User: The target is the phage gp6-like head-tail connector protein from Intestinibacter bartlettii CAG:1329.

Target sequence: MITIEEVKVYLGIDYADEGIDKRLEHLIKVSSEYLKGSIGGDFDLSDYRAKELALIVISDLYDNHDLNAKVSGTVRMLVNDFSLQLRMEMRRKNGI

Starting antibody Fv, with heavy (HC) and light (LC) chains each numbered sequentially: VH: EVQLVESGGGLIQPGGSLRLSCVVSGFTIDKYFLSWIRQAPGKGLEWVSVIPRPVFPLYADSVKGRFTISRDSSQNTLYLQMNSLRAEDTAVYYCARDRRQISAWGQGTLVTVSS VL: DIQMTQSPSPLSASVGDRVTITCQASQDSSNYLNWYQQKPGKAPKLLIHDASSLFAGVPSRFSGSGSGTDFTFTISSLQPEDIATYYCQQSYSSPLTFGGGTKVEIK

This is the structural model for those sequences.
């Protein structure tokens, strides 16, 4: 699970602010829904790569300030490439 | 002020290697994706590579296996290691700050691959 | 790969004219479409992102519209400093691809 403190470290936010904290909590939820929808059930935040990707998604959405904003094309490409990598890894694991 | 300054271009024979550098200032390299885009003489723009973080580098198919993008946060520098160069790699290579869109570009460094 | 086709190329117009450049994607690109200006001997610079959003500091005479496969870039009143080559670029799918460019010249 991604914590608000992890997100704040990633974004360089070193203070408490109720408005920012609520916004970050929202973005954590939105990014989780996006990643689950894009990658599916193989998405697991205990994988350090999945955590890094989630932070990248949160940061992308944070910069836009729009609650309905889409991730950038580059972030979409990263998510798609990672999804493919996870499917290949899961096939090897299940085939053994 | 945001600045990106490329260097390392030059004349090289086919099959040779070059390493391009891009020194950035006015922003934290760790907060952004960094990209290489190239432009052959008299031609349009072509994306080459992007590095969002130390993980997840992406490459155009035309350079995959030959080029390696990397970054050094301690020196605020982006690199492009180019091996097995071909004539079609001749271009001005731009370093770019990339996040949601390419928001800042360097002035470019020319790589000429010719016998 | 998503191919980007720009038209017209080249384009000649008079100062004060309305200039329109179109960009057609071979596949749906949503609104992940950017416009760049490149003056001779210079690096490109961003004008329009996400099809219609004006980048900070860009004059309001520049605008963009469209989604999916058909996009339009407009200069409402051409100025002498707008002589440049204009590129569209999709950021929807890997690889990122640019249009061939439209060179805008003054008659």

All structures and binding outcomes here are computational estimates, not measurements.

What happens with serine in place of HC Leu58, alanine in place of HC Arg100 and phenylalanine in place of LC Tyr92?

Advisor: This candidate is predicted to be strongly deleterious, and no reliable complex emerges. In the parent sequence, HC Leu58 rests against target Met77, Leu78 and Asp81, HC Arg100 forms a salt bridge with target Asp60, and LC Tyr92 contacts target Arg76. Alanine cannot supply that charge pairing, though any of the swaps could contribute.

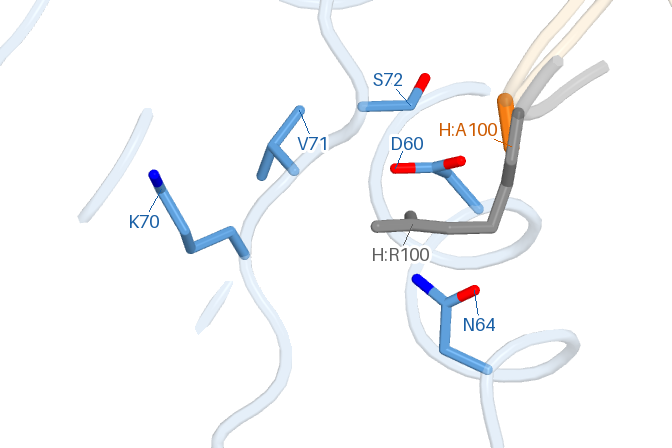
Alanine in place of HC Arg100 near target Asp60, Asn64 and Lys70, with the old side chain gray, the new one orange and target residues blue. In every panel, a dashed line is a polar contact in that particular model; some don't hold up in repeat predictions, and the text doesn't count them.

User: And alanine in place of LC Asn31, methionine in place of LC Tyr32 and threonine in place of LC Tyr92?

Advisor: The set is predicted to be neutral, so the parent sequence stays. LC position 31 makes no lasting contact either way, and LC Met32 covers target Lys70 and Ser72 as tyrosine does. LC Thr92 retains a hydrogen bond to target Arg76 and adds one to Gly73, both through its backbone, perhaps offsetting a few lost HC contacts.

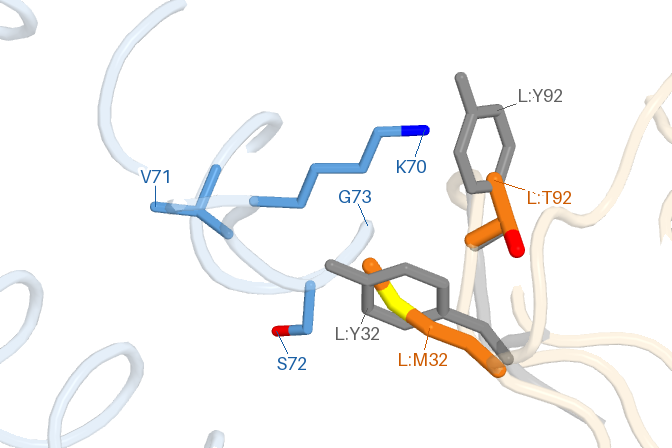
Methionine in place of LC Tyr32 and threonine in place of LC Tyr92 near target Lys70 through Gly73, with the old binder overlaid on the new pose.

User: What about proline in place of HC Phe33 and glycine in place of both HC Arg53 and HC Arg100?

Advisor: It comes out far behind in the prediction, with no dependable pose. The swaps remove a ring lying against target Ile56, Thr74 and Val75, a hydrogen bond to target Tyr10, and the salt bridge to target Asp60.

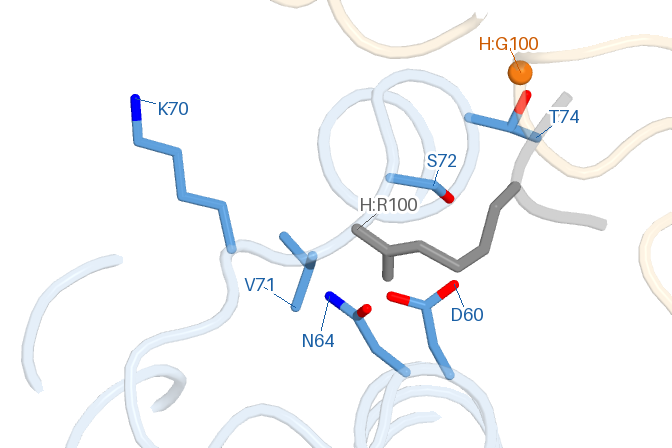
Glycine in place of HC Arg100 near target Asp60, Asn64 and Lys70, overlaid on the parent's pose.

User: Leucine in place of LC Tyr92 and valine in place of LC Leu96?

Advisor: These are predicted to diminish binding, and the pose becomes uncertain. In the parent, LC Tyr92 lies against target Arg76, while LC Leu96 only grazes target Thr74. Since a candidate with threonine at LC 92 holds level, losing the ring is an incomplete explanation.

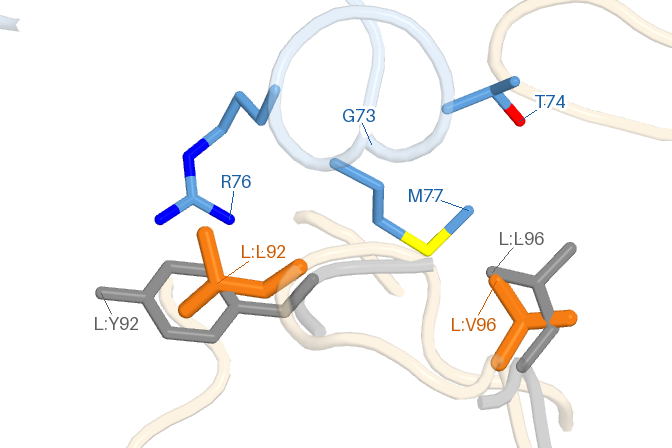
Leucine in place of LC Tyr92 and valine in place of LC Leu96 near target Thr74 and Arg76, overlaid on the parent's pose.

User: How about tyrosine in place of HC Lys31, glutamine in place of HC Leu58 and histidine in place of HC Arg99?

Advisor: The combination is predicted to be highly deleterious, leaving no trustworthy pose. HC Lys31 is peripheral, but HC Leu58 supplies nonpolar contact, and HC Arg99 bonds to target Ser59 and Asp63. Histidine, shorter and mostly uncharged, is probably a poor partner for that aspartate.

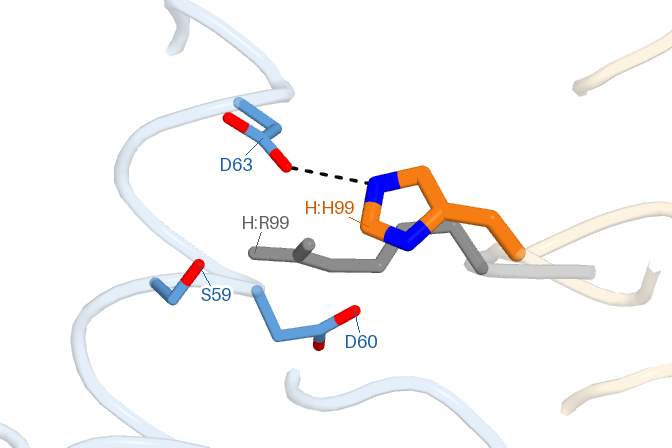
Histidine in place of HC Arg99 beside target Ser59, Asp60 and Asp63.

User: Isoleucine in place of HC Val55 and asparagine in place of LC Ser91?

Advisor: This pair is predicted to boost binding and becomes the parent sequence. HC Ile55 reaches target Tyr48 and Arg49, where valine has no stable contact. LC Asn91 keeps serine's backbone bond to target Gly73, and its amide adds hydrogen bonds to Gly73 and Thr74. The extra reach of either may help.

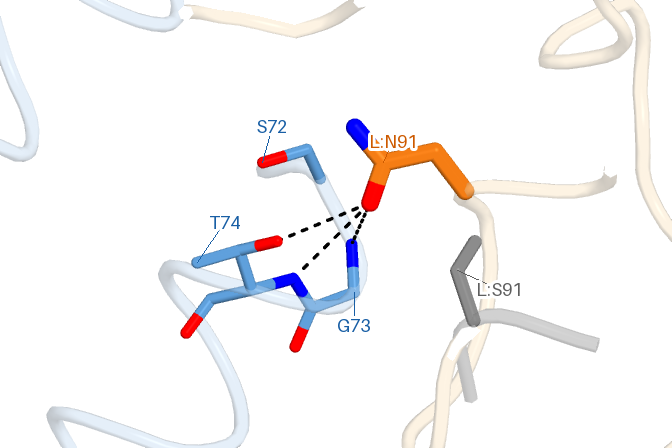
Asparagine in place of LC Ser91 beside target Ser72, Gly73 and Thr74.

User: Histidine in place of HC Pro52, glycine in place of HC Arg53 and methionine in place of LC Leu96?

Advisor: The candidate comes out ahead in the prediction, and all three swaps carry forward. HC position 52 trades target Leu78 for Ile56, and LC position 96 trades target Gly73 for Met77. Glycine gives up arginine's bonds to target Tyr10 and Glu52, but HC Phe33 gains target Leu78 and HC Asp98 bonds to target Thr74. Better nonpolar fit may outweigh the polar losses.

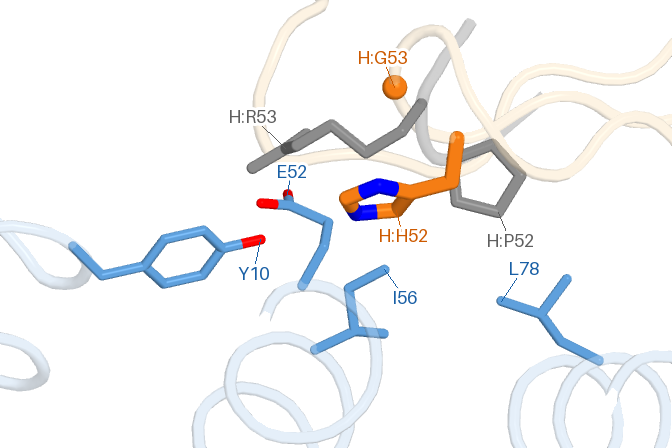
Histidine in place of HC Pro52 and glycine in place of HC Arg53 near target Tyr10, Glu52, Ile56 and Leu78.

User: Histidine in place of both HC Val50 and LC Tyr32, with serine in place of HC Phe56?

Advisor: They are predicted to diminish binding sharply, and the pose moves. HC Phe56 nestles among target Arg49, Glu52, Leu53, Ile56, Leu78 and Phe82, whereas serine only bonds to target Gln85. LC His32 keeps just Gly73 from tyrosine's broad hold around target Lys70 to Arg76, and HC position 50 contributes little either way. Losing two well-seated rings is the likely cost.

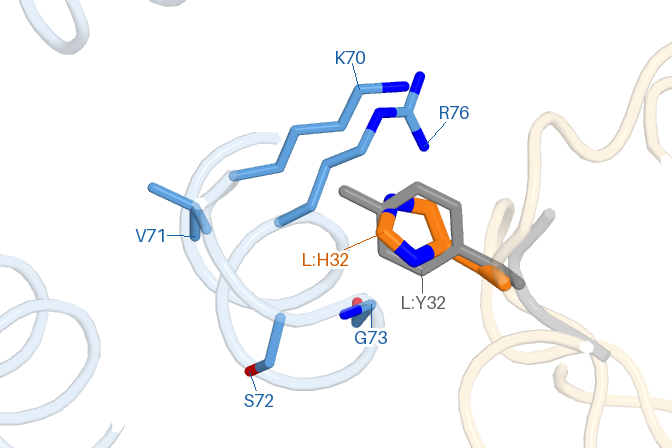
Histidine in place of LC Tyr32 near target Lys70 through Gly73 and Arg76.

User: Arginine in place of HC Lys31, tryptophan in place of HC Phe33 and serine in place of HC Arg100?

Advisor: This one falls far behind in the prediction. HC Arg31 gains contact with target Tyr10 and Leu11, while HC Trp33 exchanges target Thr74 and Val75 for Phe82. HC Ser100 bonds to target Ser72 and Thr74, which may not compensate for the missing salt bridge to Asp60.

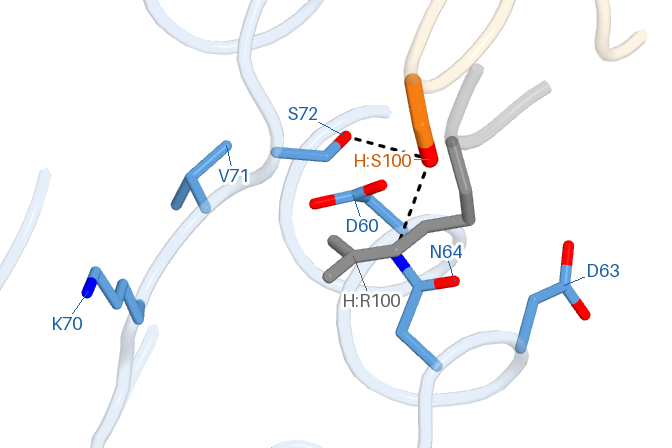
Serine in place of HC Arg100 near target Asp60, Asn64 and Ser72.

User: Glutamine in place of HC Leu58 and arginine in place of LC Ser93?

Advisor: The pair is predicted to be deleterious. Polar glutamine only brushes target Leu78 and Asp81 and leaves Met77, all of which leucine contacts. LC position 93 stays marginal, although arginine brings positive charge near target Arg76. Either could hurt.

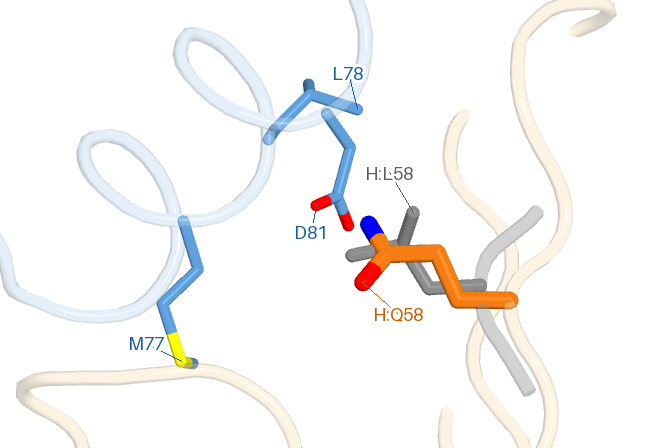
Glutamine in place of HC Leu58 beside target Met77, Leu78 and Asp81.

User: Tryptophan in place of HC Phe33 and asparagine in place of LC Ser30?

Advisor: Together they are predicted to diminish binding greatly. LC Asn30 preserves serine's hydrogen bond to target Lys70, but HC Trp33 loses target Val75, and HC Phe56 loses target Leu53. The larger ring may crowd this patch, though such modest changes hardly explain the size of the drop.

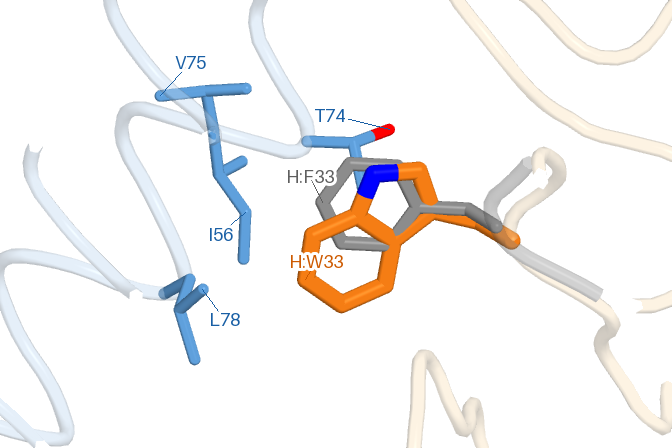
Tryptophan in place of HC Phe33 among target Ile56, Thr74, Val75 and Leu78.

User: Leucine in place of HC Phe56, aspartate in place of LC Ser30 and phenylalanine in place of LC Tyr32?

Advisor: The candidate comes out behind in the prediction. HC Leu56 leaves phenylalanine's pocket and merely skims target Phe82, Gln85 and Glu89. LC Phe32, lacking the hydroxyl, loses the bond to target Val71's backbone and retains only Gly73. LC Asp30 gains a salt bridge with target Lys70, apparently too little to compensate.

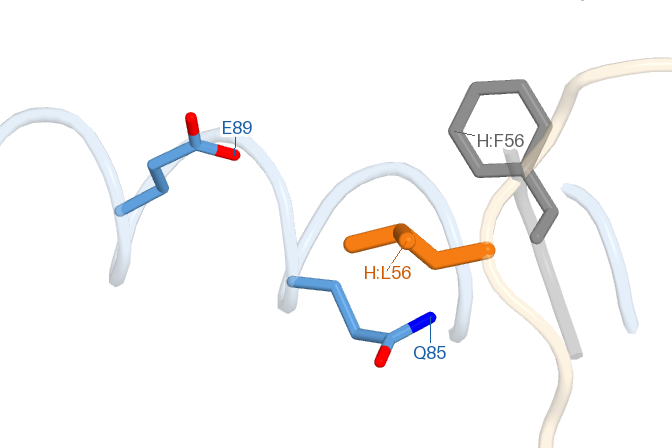
Leucine in place of HC Phe56 near target Gln85 and Glu89, with the old binder overlaid on the new pose.

User: Valine in place of HC Lys31 and proline in place of HC Asp98?

Advisor: These swaps are predicted to be severely deleterious, with no credible pose. HC Lys31 only grazes target Tyr10, but HC Asp98 hydrogen-bonds to target Thr74. Proline removes that bond and might distort the loop carrying HC Arg99 and Arg100.

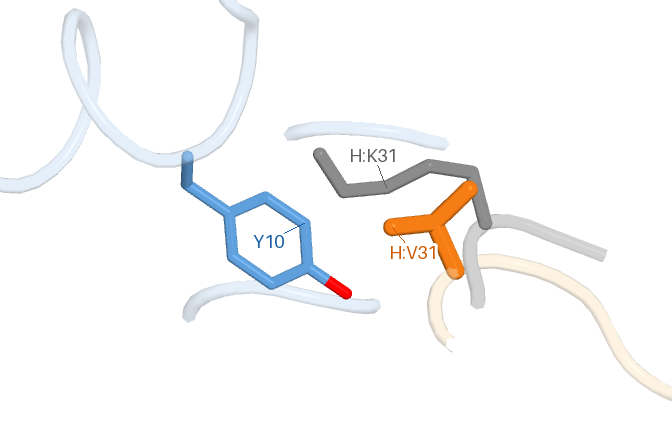
Valine in place of HC Lys31 near target Tyr10, overlaid on the parent's pose.

User: Leucine in place of HC Arg99 and glutamine in place of LC Tyr32?

Advisor: The prediction puts this far behind, without a settled pose. Leucine cannot form arginine's salt bridge to target Asp63, and glutamine lacks the ring that spreads across target Lys70, Ser72, Gly73 and Arg76.

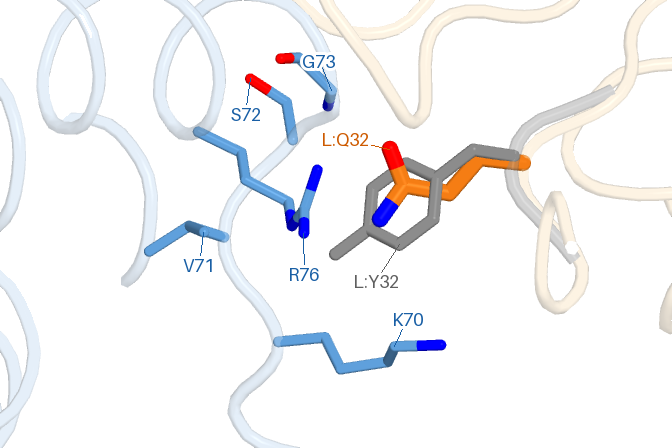
Glutamine in place of LC Tyr32 near target Lys70 through Gly73 and Arg76, overlaid on the parent's pose.

User: Tryptophan in place of both HC Ile55 and HC Phe56, with glutamine in place of HC Asp98?

Advisor: The set is predicted to diminish binding. HC Trp55 takes over most of phenylalanine's pocket and leaves target Tyr48, while HC Trp56 moves out to target Gln85. HC Gln98 still bonds to target Thr74. The pocket seems to hold only one large ring.

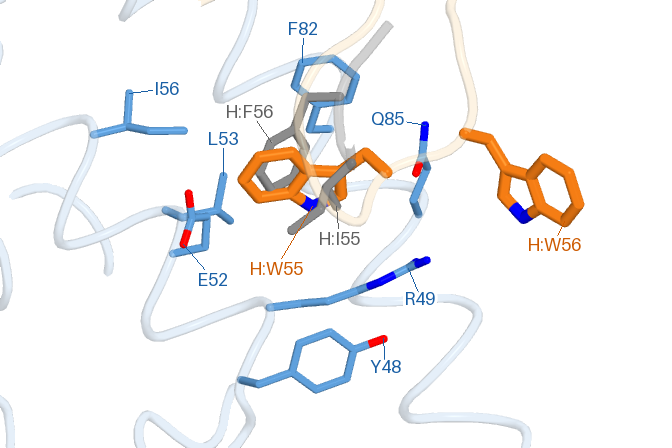
Tryptophan in place of HC Ile55 and HC Phe56 near target Tyr48, Leu53, Ile56, Phe82 and Gln85.

User: Isoleucine in place of HC Pro57, aspartate in place of LC Asn31 and glutamate in place of LC Ser93?

Advisor: This candidate is predicted to be beneficial and becomes the parent sequence. LC Asp31 turns a hydrogen bond with target Lys70 into a salt bridge. LC Glu93 remains at the fringe of target Arg76 and Met77, and HC position 57 has no persistent contact before or after. Added negative charge near basic target residues is a plausible reason.

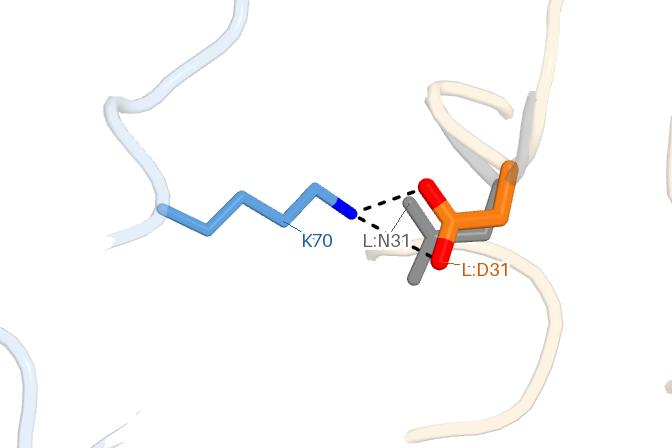
Aspartate in place of LC Asn31 beside target Lys70.

User: Tyrosine in place of HC Phe33, phenylalanine in place of HC Leu58 and arginine in place of HC Asp98?

Advisor: It lands far behind in the prediction. HC Phe58 adds target Leu78 to leucine's contact with Asp81, and HC Arg98 still bonds to target Thr74, but HC Tyr33 loses target Ile56 and Val75. The hydroxyl may suit that nonpolar patch poorly, and a third consecutive arginine could strain the loop.

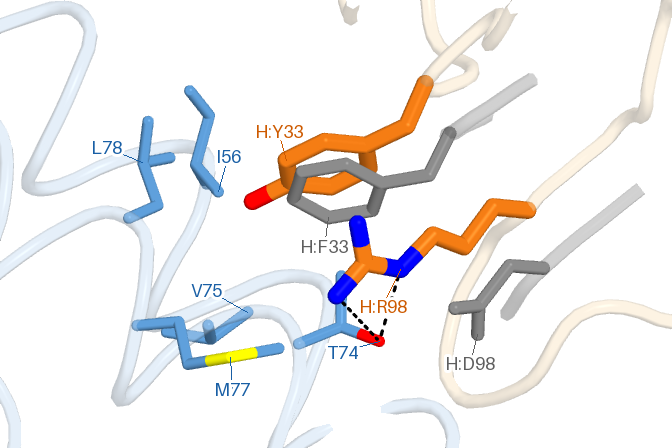
Tyrosine in place of HC Phe33 and arginine in place of HC Asp98 near target Ile56, Thr74, Val75 and Leu78.

User: Phenylalanine in place of HC Arg100 and leucine in place of LC Tyr32?

Advisor: They are predicted to be strongly deleterious, and no convincing complex forms. These nonpolar side chains cannot reproduce arginine's bonds to target Asp60 and the Lys70 backbone, or tyrosine's bond to the target Val71 backbone.

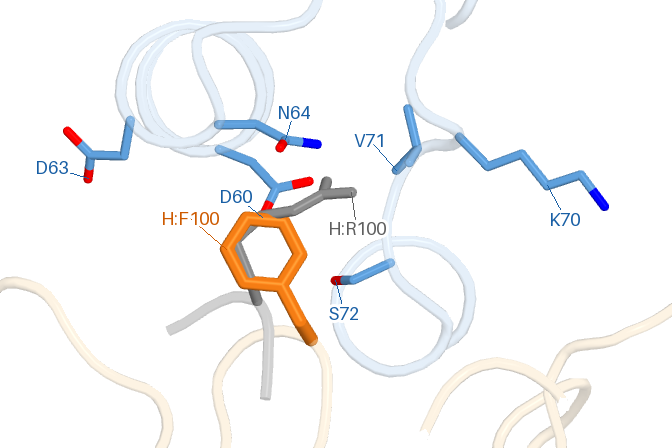
Phenylalanine in place of HC Arg100 near target Asp60, Asp63, Asn64 and Lys70.

User: Which design is best overall, and what does this target want?

Advisor: The best carries HC His52, Gly53, Ile55 and Ile57 with LC Asp31, Asn91, Glu93 and Met96. It comes out far ahead of the start in the prediction, with a confidently modelled interface.

Final sequences: VH: EVQLVESGGGLIQPGGSLRLSCVVSGFTIDKYFLSWIRQAPGKGLEWVSVIHGPIFILYADSVKGRFTISRDSSQNTLYLQMNSLRAEDTAVYYCARDRRQISAWGQGTLVTVSS VL: DIQMTQSPSPLSASVGDRVTITCQASQDSSDYLNWYQQKPGKAPKLLIHDASSLFAGVPSRFSGSGSGTDFTFTISSLQPEDIATYYCQQNYESPMTFGGGTKVEIK

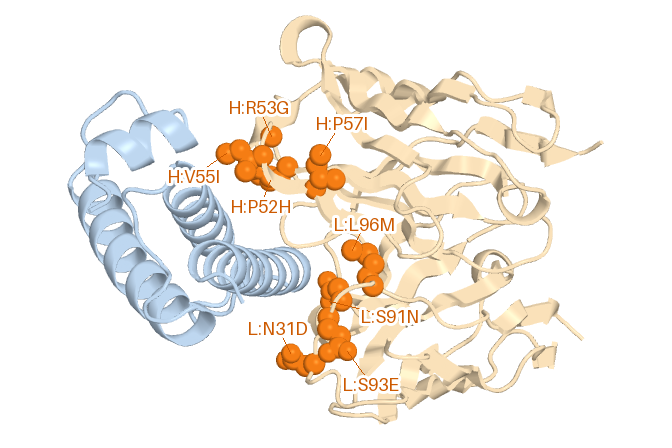
The final complex, with the target pale blue, the binder pale orange and side chains that differ from the start as orange spheres.

The predictions favor phenylalanine at HC 33 and 56 against the nonpolar surface around target Ile56 and Leu78, flanked by isoleucine at HC 55 and leucine at HC 58. They favor arginines at HC 99 and 100 for target Asp63 and Asp60, and acidic LC 31 and 50 for target Lys70. Along target Lys70 to Met77, they favor tyrosine at LC 32, asparagine at LC 91, methionine at LC 96 and hydrogen bonds from HC 98 and the LC 92 backbone.

Because the swaps come in groups, individual effects remain inferences. Still, the predictions argue against removing either arginine, replacing either phenylalanine even with another aromatic residue, or putting a polar side chain at HC 58.